# Designing a minibinder against archaeal Spt4

The target is the archaeal transcription elongation factor Spt4, a small protein that partners with Spt5 in transcription. The sequence modelled here may be one domain of it.

Target sequence: MRRPLAPFKACRNCRRLVPTDSEKCPYCGSTDLSRDWTGMVLIISKDSEVAKKLNIEEEGRYALKIH

The binder is a minibinder of three helices and a small sheet.

Starting design: MDLVEFFKKLFEENPNLKPVKAYIYKDGTIAEIAKDGDKPALIVYDDDDDEEMEKIRELVKELHEKYGLDIEEKDEEGEEVWKEIEKIYEELKQ

Predicted structure:
Amino acid sequence: MRRPLAPFKACRNCRRLVPTDSEKCPYCGSTDLSRDWTGMVLIISKDSEVAKKLNIEEEGRYALKIH
Amino acid sequence: MDLVEFFKKLFEENPNLKPVKAYIYKDGTIAEIAKDGDKPALIVYDDDDDEEMEKIRELVKELHEKYGLDIEEKDEEGEEVWKEIEKIYEELKQ
Repeated sequence: MRRPLAPFKACRNCRRLVPTDSEKCPYCGSTDLSRDWTGMVLIISKDSEVAKKLNIEEEGRYALKIH
Repeated sequence: MDLVEFFKKLFEENPNLKPVKAYIYKDGTIAEIAKDGDKPALIVYDDDDDEEMEKIRELVKELHEKYGLDIEEKDEEGEEVWKEIEKIYEELKQ
């Protein structure tokens, strides 16, 4: 793989993207963080149809696929 | 759901969601800015599966062509792509 890794890990509990040096998800407290994720949606308005379709209730950065 | 299916489902199931702008970066990362009315969202497609990314690139081009929109090819790659994505996100929030 020649593509450099993004500076985020994905929380398997809440789907939030957090800095790679995080030990816990600051949003839900889970330690189940994955470096193996693809796709990112950045939610600006929690009332948007994108947020609703993805069942996302807060602004932020979310992974689309987590392995 | 793979990213190709996600892209199709997102725009097919949300007819009010319109593309605004897309960037294709030197390393193949794709950033799509879309709006649902006045509510923007930023979607980033990045995968080490080159075949999937080629399909996504074709779908993005077809979508933007449908709306008469161009796609901007960018020189950034790697870490610089993620720095630019953060900058775009902050700008959209304002």

The site on Spt4 centres on a strand, Met40 to Ile43, with Ile44 just beyond it. On one side lies a helix offering Glu49, Val50, Lys53 and Leu54; around the rest are the loop Trp37 to Gly39, the N-terminal segment up to Phe8, Arg61, and the tail residues Leu64 and Lys65. It is a greasy surface with a largely basic rim. In the starting design, binder helix 1 faces the target's helix and tail, strand 3 pairs with the target's Met40 to Ile43 strand, and helix 3 covers Ile44 and Arg61.

None of these effects has been tested at the bench; structures and outcomes alike are computed predictions.

## The far end of strand 3

The first design carries Asp46Phe. Binder Asp46 sits at the end of strand 3, only grazing the target's Arg3, Trp37, Thr38 and Gly39. So, the Asp46Phe variant versus the working design: the two are predicted to bind about the same, and the starting design stays in place. Phe46 now lies against Trp37, Thr38 and Gly39. The contacts do not show why this extra surface brings no gain.

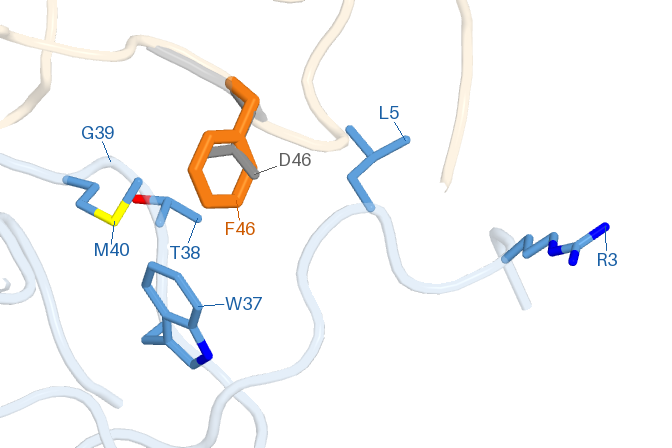
Close-up of Asp46Phe, with the old side chain in gray, the new one in orange and target residues Arg3, Leu5, Trp37, Thr38, Gly39 and Met40 in blue. In every panel, a dashed line is a polar contact in that particular model; a bond that most other predictions lack is treated as absent in the text.

## Helix 3 over the target's sheet

The next design combines Asp27Glu, Glu86Tyr and Glu90Ser. Loop residue Asp27 hovers near the target's Arg3; on helix 3, Glu86 forms a salt bridge with Arg61, which Glu90 just brushes. Incorporating all three is predicted to reduce affinity, so the working design is unchanged. Glu27 gains a backbone hydrogen bond to Arg3 and Tyr86 rests on Pro7 and Phe8, but Ser90 has no lasting contact. Losing negative charge opposite Arg61 is a likely cost, though the three substitutions are not separated.

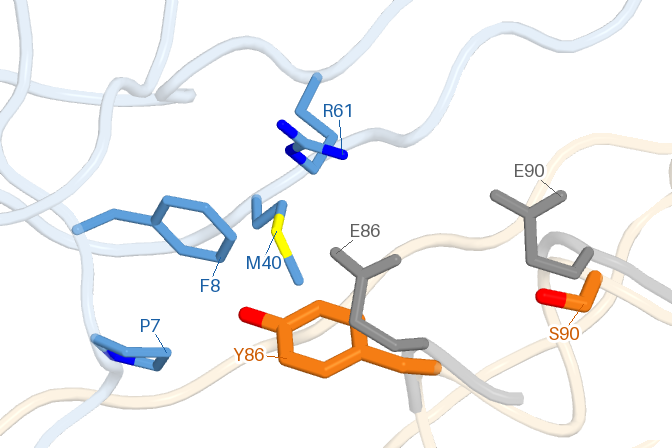
Close-up of Glu86Tyr and Glu90Ser, with target residues Pro7, Phe8, Met40 and Arg61.

Ile85Leu comes alone. Binder Ile85, on helix 3, packs against the target's Leu42. Re: Ile85Leu on this binder, the prediction is looser binding, and the substitution is dropped. Leu85 merely grazes Met40, and neighbouring Tyr89 loses its hydrogen bonds to the backbone of Ile43 and Gly60. The two side chains are equally greasy, so the difference probably lies in shape.

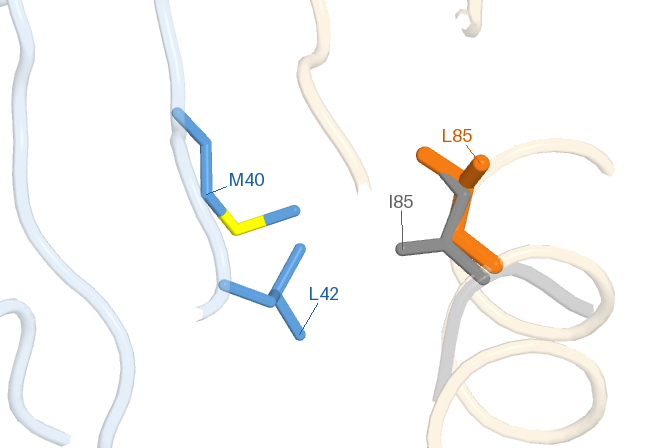
Close-up of Ile85Leu, with target residues Met40 and Leu42.

## The chain start and helix 1

Met1Asp and Pro40Ile are made together. Met1 lightly touches the target's Lys65, while Pro40, on strand 3, packs on Ile44. So, this pair versus the working design: predicted binding is about equal, and nothing is carried forward. Asp1 gains a backbone hydrogen bond to Lys65, and Ile40 still covers Ile44. Swapping one greasy residue for another at position 40 plausibly changes little.

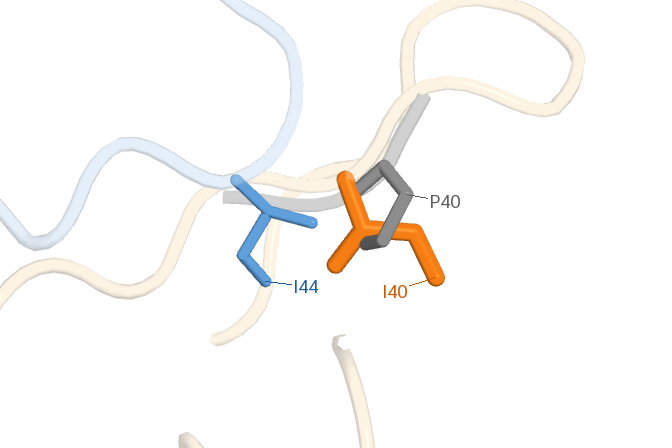
Close-up of Pro40Ile, with target residue Ile44.

Leu3Pro is a single substitution. Leu3, near the start of helix 1, packs on the target's Leu64. Incorporating proline here is predicted to weaken binding, and the working design keeps its leucine. Pro3 shifts to Thr38 and Lys65, and farther away Ile85 loses Leu42 while Tyr89 loses Ile43. Proline is smaller than leucine, which may explain the lost cover over Leu64.

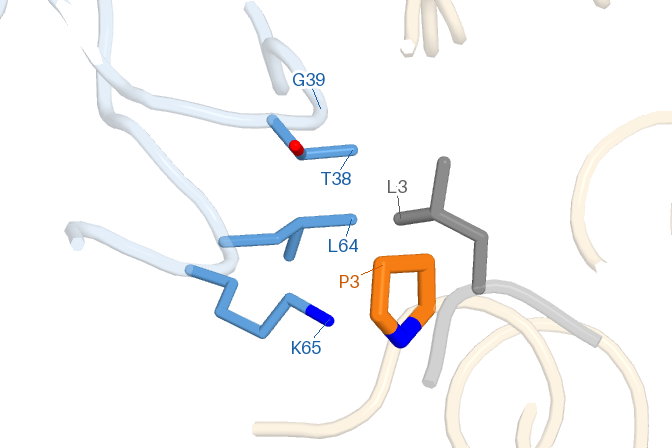
Close-up of Leu3Pro, with target residues Thr38, Gly39, Leu64 and Lys65.

## Along strand 3

The next design holds Leu42Thr, Glu86Asp and Glu90Tyr. Binder Leu42, in the middle of strand 3, pairs backbone to backbone with the target's own Leu42 and packs on its side chain. Glu86 holds its salt bridge with Arg61, and Glu90 touches Arg61 only in passing. Re: these three on this binder, much looser binding is predicted, and none is kept. Thr42 retains the pairing and some packing, Asp86 retains the salt bridge, and Tyr90 finds no steady partner. Threonine's smaller, more polar side chain may suit this greasy strand poorly, but the trio leaves that unproven.

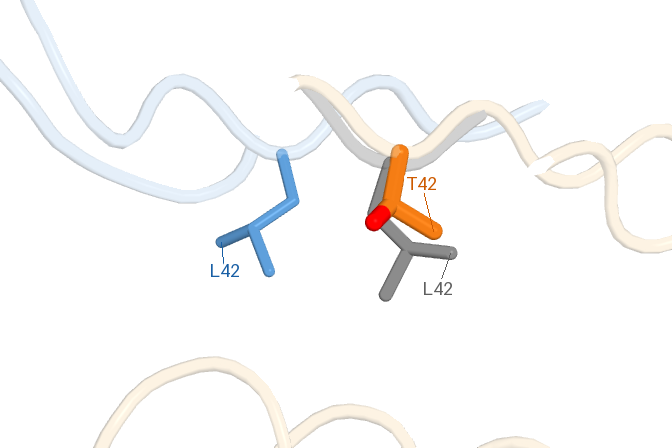
Close-up of Leu42Thr, with target residue Leu42.

Asp46Phe returns, now with Met1Glu. As before, Asp46 and Met1 make only light contacts, Met1 with Lys65. So, the pair versus the working design: tighter binding is predicted, and this becomes the new working design. Phe46 packs on Arg3, Trp37, Thr38 and Gly39 and adds a backbone hydrogen bond to Thr38, while Glu1 still only brushes Lys65. Phe46 alone gave no gain, so the pairing matters; a negative charge near Lys65 may help, but Glu1 is not tested by itself.

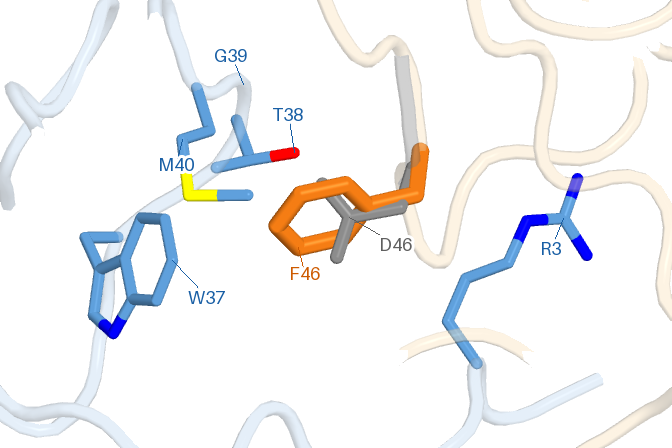
Close-up of Asp46Phe, with target residues Arg3, Trp37, Thr38, Gly39 and Met40.

Ala41Val follows. Ala41, on strand 3, packs on the target's Val50. Incorporating valine is predicted to leave affinity about where it was, so alanine stays for now. Val41 makes only light contact with Val41 to Ile44 of the target. Elsewhere, Asn14 gains packing on Lys53 as Lys93 loses its salt bridge with Glu59, so gains and losses may cancel.

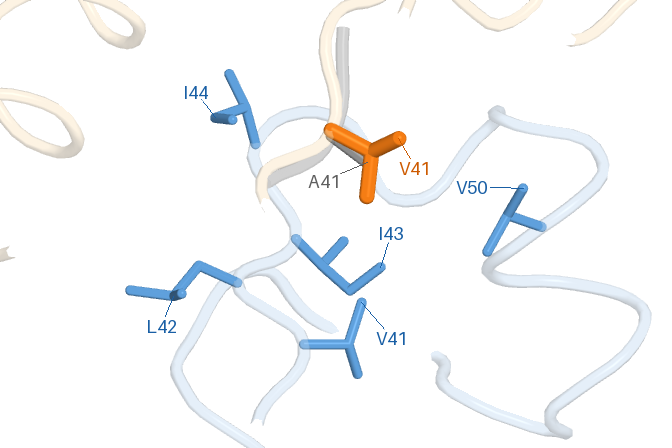
Close-up of Ala41Val, with target residues Val41, Leu42, Ile43, Ile44 and Val50.

## Helix 1 and helix 3 on either side

Leu10Phe and Leu92Met are made together. Leu10, on helix 1, packs on the target's Lys53; Leu92, on helix 3, packs on Ile44. Re: this pair on this binder, the prediction is far looser binding, and both are set aside. Yet Phe10 covers Val50 as well as Lys53, and Met92 still covers Ile44. These contacts do not explain so large a loss; the bulk of the ring may be one cause.

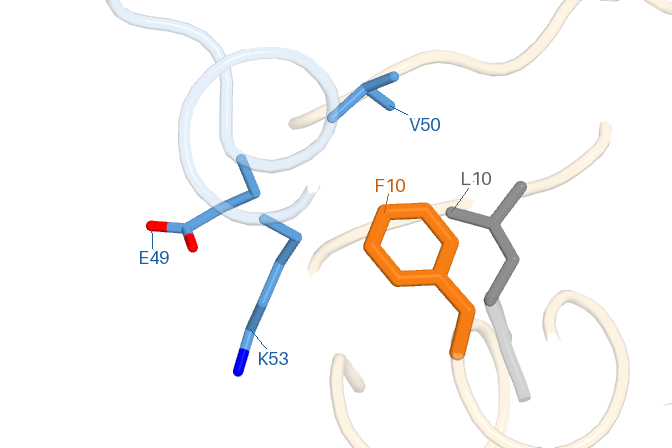
Close-up of Leu10Phe, with target residues Glu49, Val50 and Lys53.

Another design joins Glu13Asp, Asp36Asn and Tyr89His. Glu13 forms a salt bridge with the target's Lys53. Asp36 packs on Ser48 and Glu49 and hydrogen-bonds to the backbone of Glu49. Tyr89 spreads over Leu42, Ile43, Ile44 and Arg61, with hydrogen bonds to the backbone of Ile43 and Gly60. So, the triple variant versus the working design: it is predicted to bind much more weakly, and is not adopted. Asp13 keeps its salt bridge and Asn36 now hydrogen-bonds to Glu49, but His89 touches only Leu42. The smaller, more polar ring is the likeliest culprit, though not an isolated one.

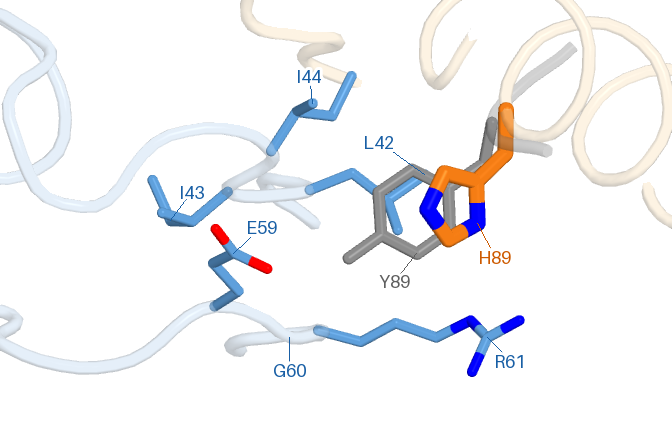
Close-up of Tyr89His, with target residues Leu42, Ile43, Ile44, Glu59, Gly60 and Arg61.

## The central pairing and the helix above it

Leu42Phe tests the middle of strand 3 alone, where Leu42 pairs with and packs on the target's Leu42. Incorporating phenylalanine is predicted to cut affinity sharply, and leucine remains. Phe42 keeps the pairing and even reaches Ile44, while nearby Lys39 loses Asp47 and Ser48. A larger ring may crowd this spot despite being greasy.

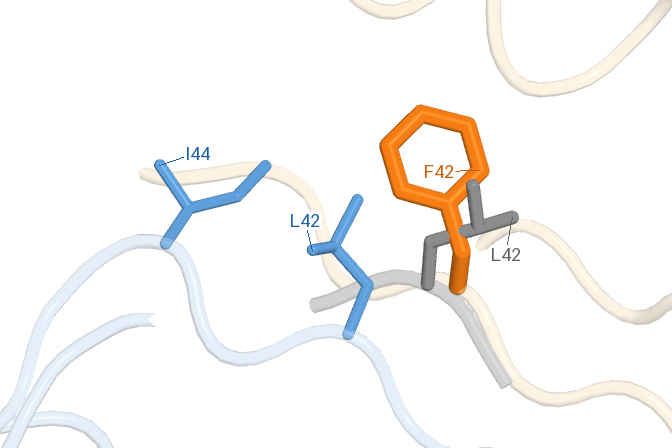
Close-up of Leu42Phe, with target residues Leu42 and Ile44.

On helix 3, Trp82Pro and Tyr89Phe come together. Trp82 packs on the target's Leu5, Ala6, Pro7 and Met40; Tyr89 has the broad contacts and backbone hydrogen bonds already described. Re: this pair on this binder, far looser binding is predicted, and the working design stands. The model no longer places the binder reliably, so no new contacts can be read. Losing the broad tryptophan may contribute, as may losing tyrosine's hydroxyl.

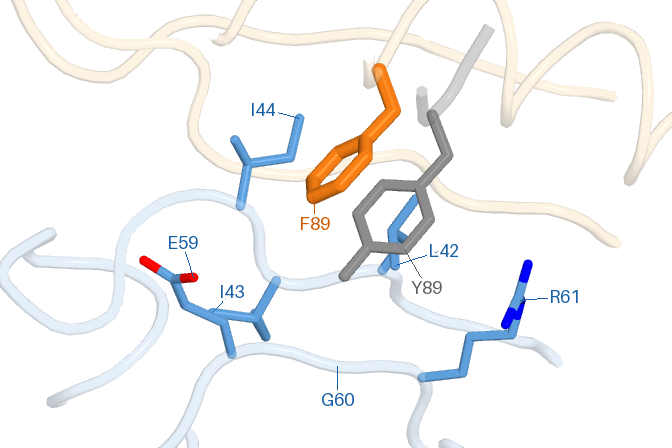
Close-up of Tyr89Phe, with target residues Leu42, Ile43, Ile44, Glu59, Gly60 and Arg61.

Leu42Lys is paired with Asp47Leu. Leu42 holds the same central place as before, and loop residue Asp47 grazes the target's Arg3, Thr38 and Lys65. So, this double variant versus the working design: much weaker binding is predicted, and neither change is kept. Lys42 loses both the backbone pairing and the packing on Leu42, turning to Val50, while Leu47 packs on Thr38. A charged side chain is probably a poor match for this greasy strand.

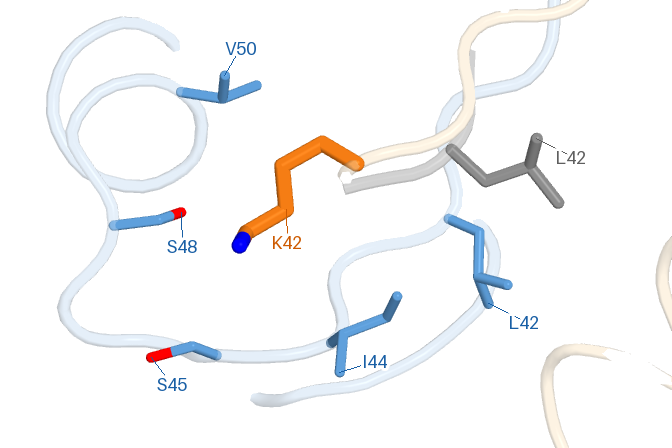
Close-up of Leu42Lys, with target residues Leu42, Ile44, Ser45, Ser48 and Val50.

## The tail of the target under helix 1

Leu3Phe is a single substitution at the start of helix 1, where Leu3 packs on the target's Leu64. Incorporating it is predicted to boost affinity, and Phe3 enters the working design. The ring covers Thr38 and Lys65 as well as Leu64. Its larger greasy surface is the likely reason.

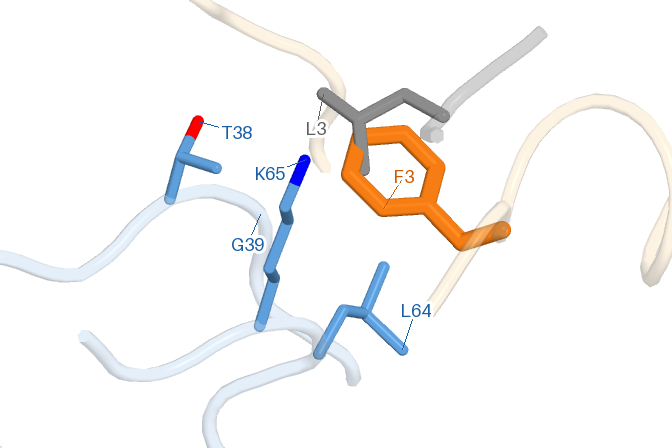
Close-up of Leu3Phe, with target residues Thr38, Gly39, Leu64 and Lys65.

Phe3Arg is then tried with Glu90Asp and Leu92Met. Phe3 has the contacts just described, Glu90 grazes Arg61, and Leu92 packs on Ile44. Re: these three on this binder, looser binding is predicted, and Phe3 stays. Arg3 barely meets Thr38, Gly39 and Leu64, Asp90 has no steady contact, and Met92 still covers Ile44. Arginine gives up the ring's packing and brings positive charge near Lys65, a plausible but unisolated cause.

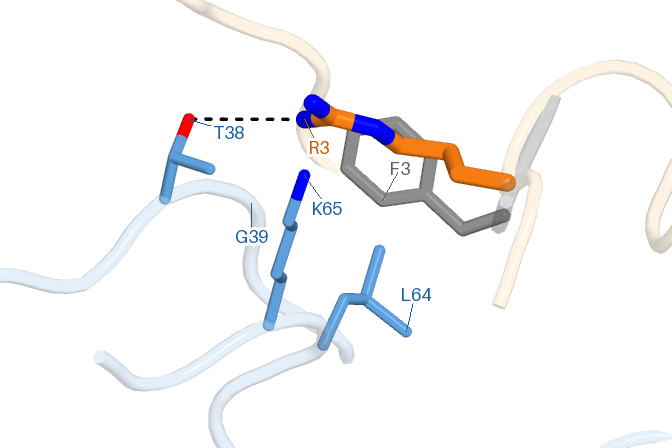
Close-up of Phe3Arg, with target residues Thr38, Gly39, Leu64 and Lys65.

## Around the target's helix

The next design unites Asn14Leu, Pro40Tyr and Ala41Val. Asn14, just after helix 1, packs on the target's Glu49; Pro40 packs on Ile44 and Ala41 on Val50. So, the triple variant versus the working design: it is predicted to bind tighter, and becomes the working design. Leu14 spans Glu49, Val50 and Lys53, Val41 keeps Val50, and Tyr40 only skims Ile44. Leu14's added greasy contact is a reasonable source of the gain, but the three are not separated.

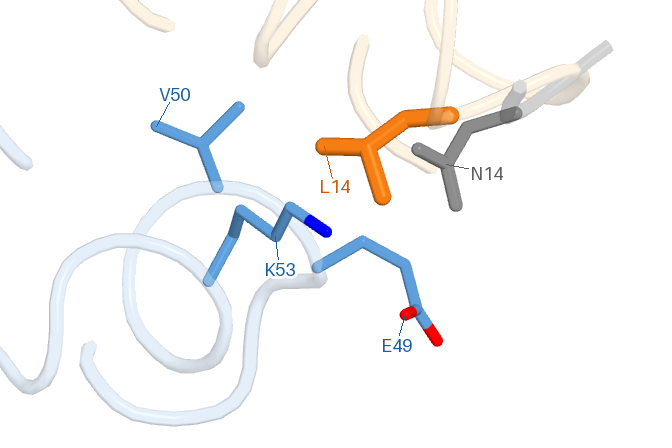
Close-up of Asn14Leu, with target residues Glu49, Val50 and Lys53.

Phe3Asp and Ile43Leu come next. Phe3 packs on Thr38, Gly39, Leu64 and Lys65, while Ile43, on strand 3, lightly touches the target's Met40, Val41 and Leu64. Incorporating both is predicted to reduce affinity severely, so neither is kept. Asp3 gains a hydrogen bond to Thr38 and a salt bridge with Lys65, and Leu43 packs on Val41, but Leu10 loses Val50 and Leu54. The new polar contacts evidently do not compensate in the model, perhaps because the ring's greasy cover is gone.

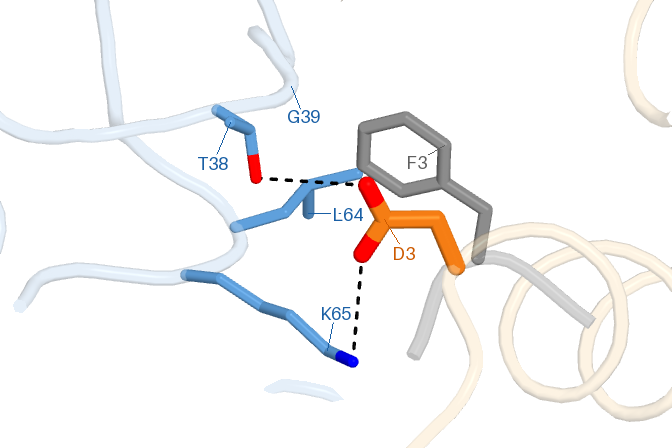
Close-up of Phe3Asp, with target residues Thr38, Gly39, Leu64 and Lys65.

Phe6Tyr, Leu10Met and Glu52Asn form another design. On helix 1, Phe6 packs on the target's Leu54 and Leu64, and Leu10 on Val50, Lys53 and Leu54; on helix 2, Glu52 forms a salt bridge with Lys65. Re: this trio on this binder, far looser binding is predicted, and the working design is retained. Tyr6 keeps its contacts and adds Lys65, Met10 keeps only Val50, and Asn52 holds nothing steadily. Uncharged asparagine cannot replace the salt bridge, a likely part of the loss.

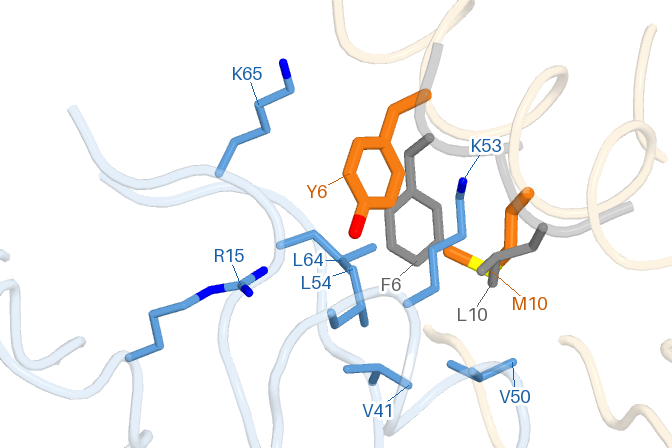
Close-up of Leu10Met and Phe6Tyr, with target residues Arg15, Val41, Val50, Lys53, Leu54, Leu64 and Lys65.

## The assembled interface

The best design overall is the one that brought in Asn14Leu, Pro40Tyr and Ala41Val, on top of Met1Glu, Leu3Phe and Asp46Phe. It is predicted to bind far better than the starting design.

Final design: EDFVEFFKKLFEELPNLKPVKAYIYKDGTIAEIAKDGDKYVLIVYFDDDDEEMEKIRELVKELHEKYGLDIEEKDEEGEEVWKEIEKIYEELKQ

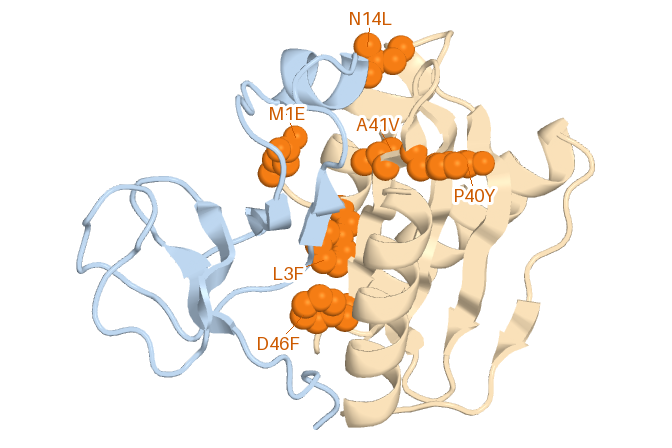
The whole final complex, with the target in pale blue, the binder in pale orange and the side chains that differ from the start as orange spheres.

## What this target wants from a binder

The predictions favor a greasy core with acidic residues at its edge. Binder Leu42 is the firmest requirement: phenylalanine alone costs much, and threonine and lysine fail in combinations. Ile85 also looks particular, since even leucine is predicted to weaken binding.

At position 3, over the target's Leu64 and Lys65, a large aromatic is favored. Phenylalanine beats leucine and proline trails it, while arginine and aspartate do poorly in company. Leu10 is best left alone, and leucine at 14 looks promising, though both lessons come from combined changes. Phe46 helps only alongside Glu1; valine at 41 is neutral alone.

On helix 3, the predictions favor keeping Trp82 and Tyr89, the latter for both its ring and its backbone hydrogen bonds. Acidic residues suit the basic rim: Glu13 by Lys53, Glu86 by Arg61 and Glu52 by Lys65. What to avoid is polar or charged side chains on the central strand, and trading greasy cover over Leu64 for a salt bridge.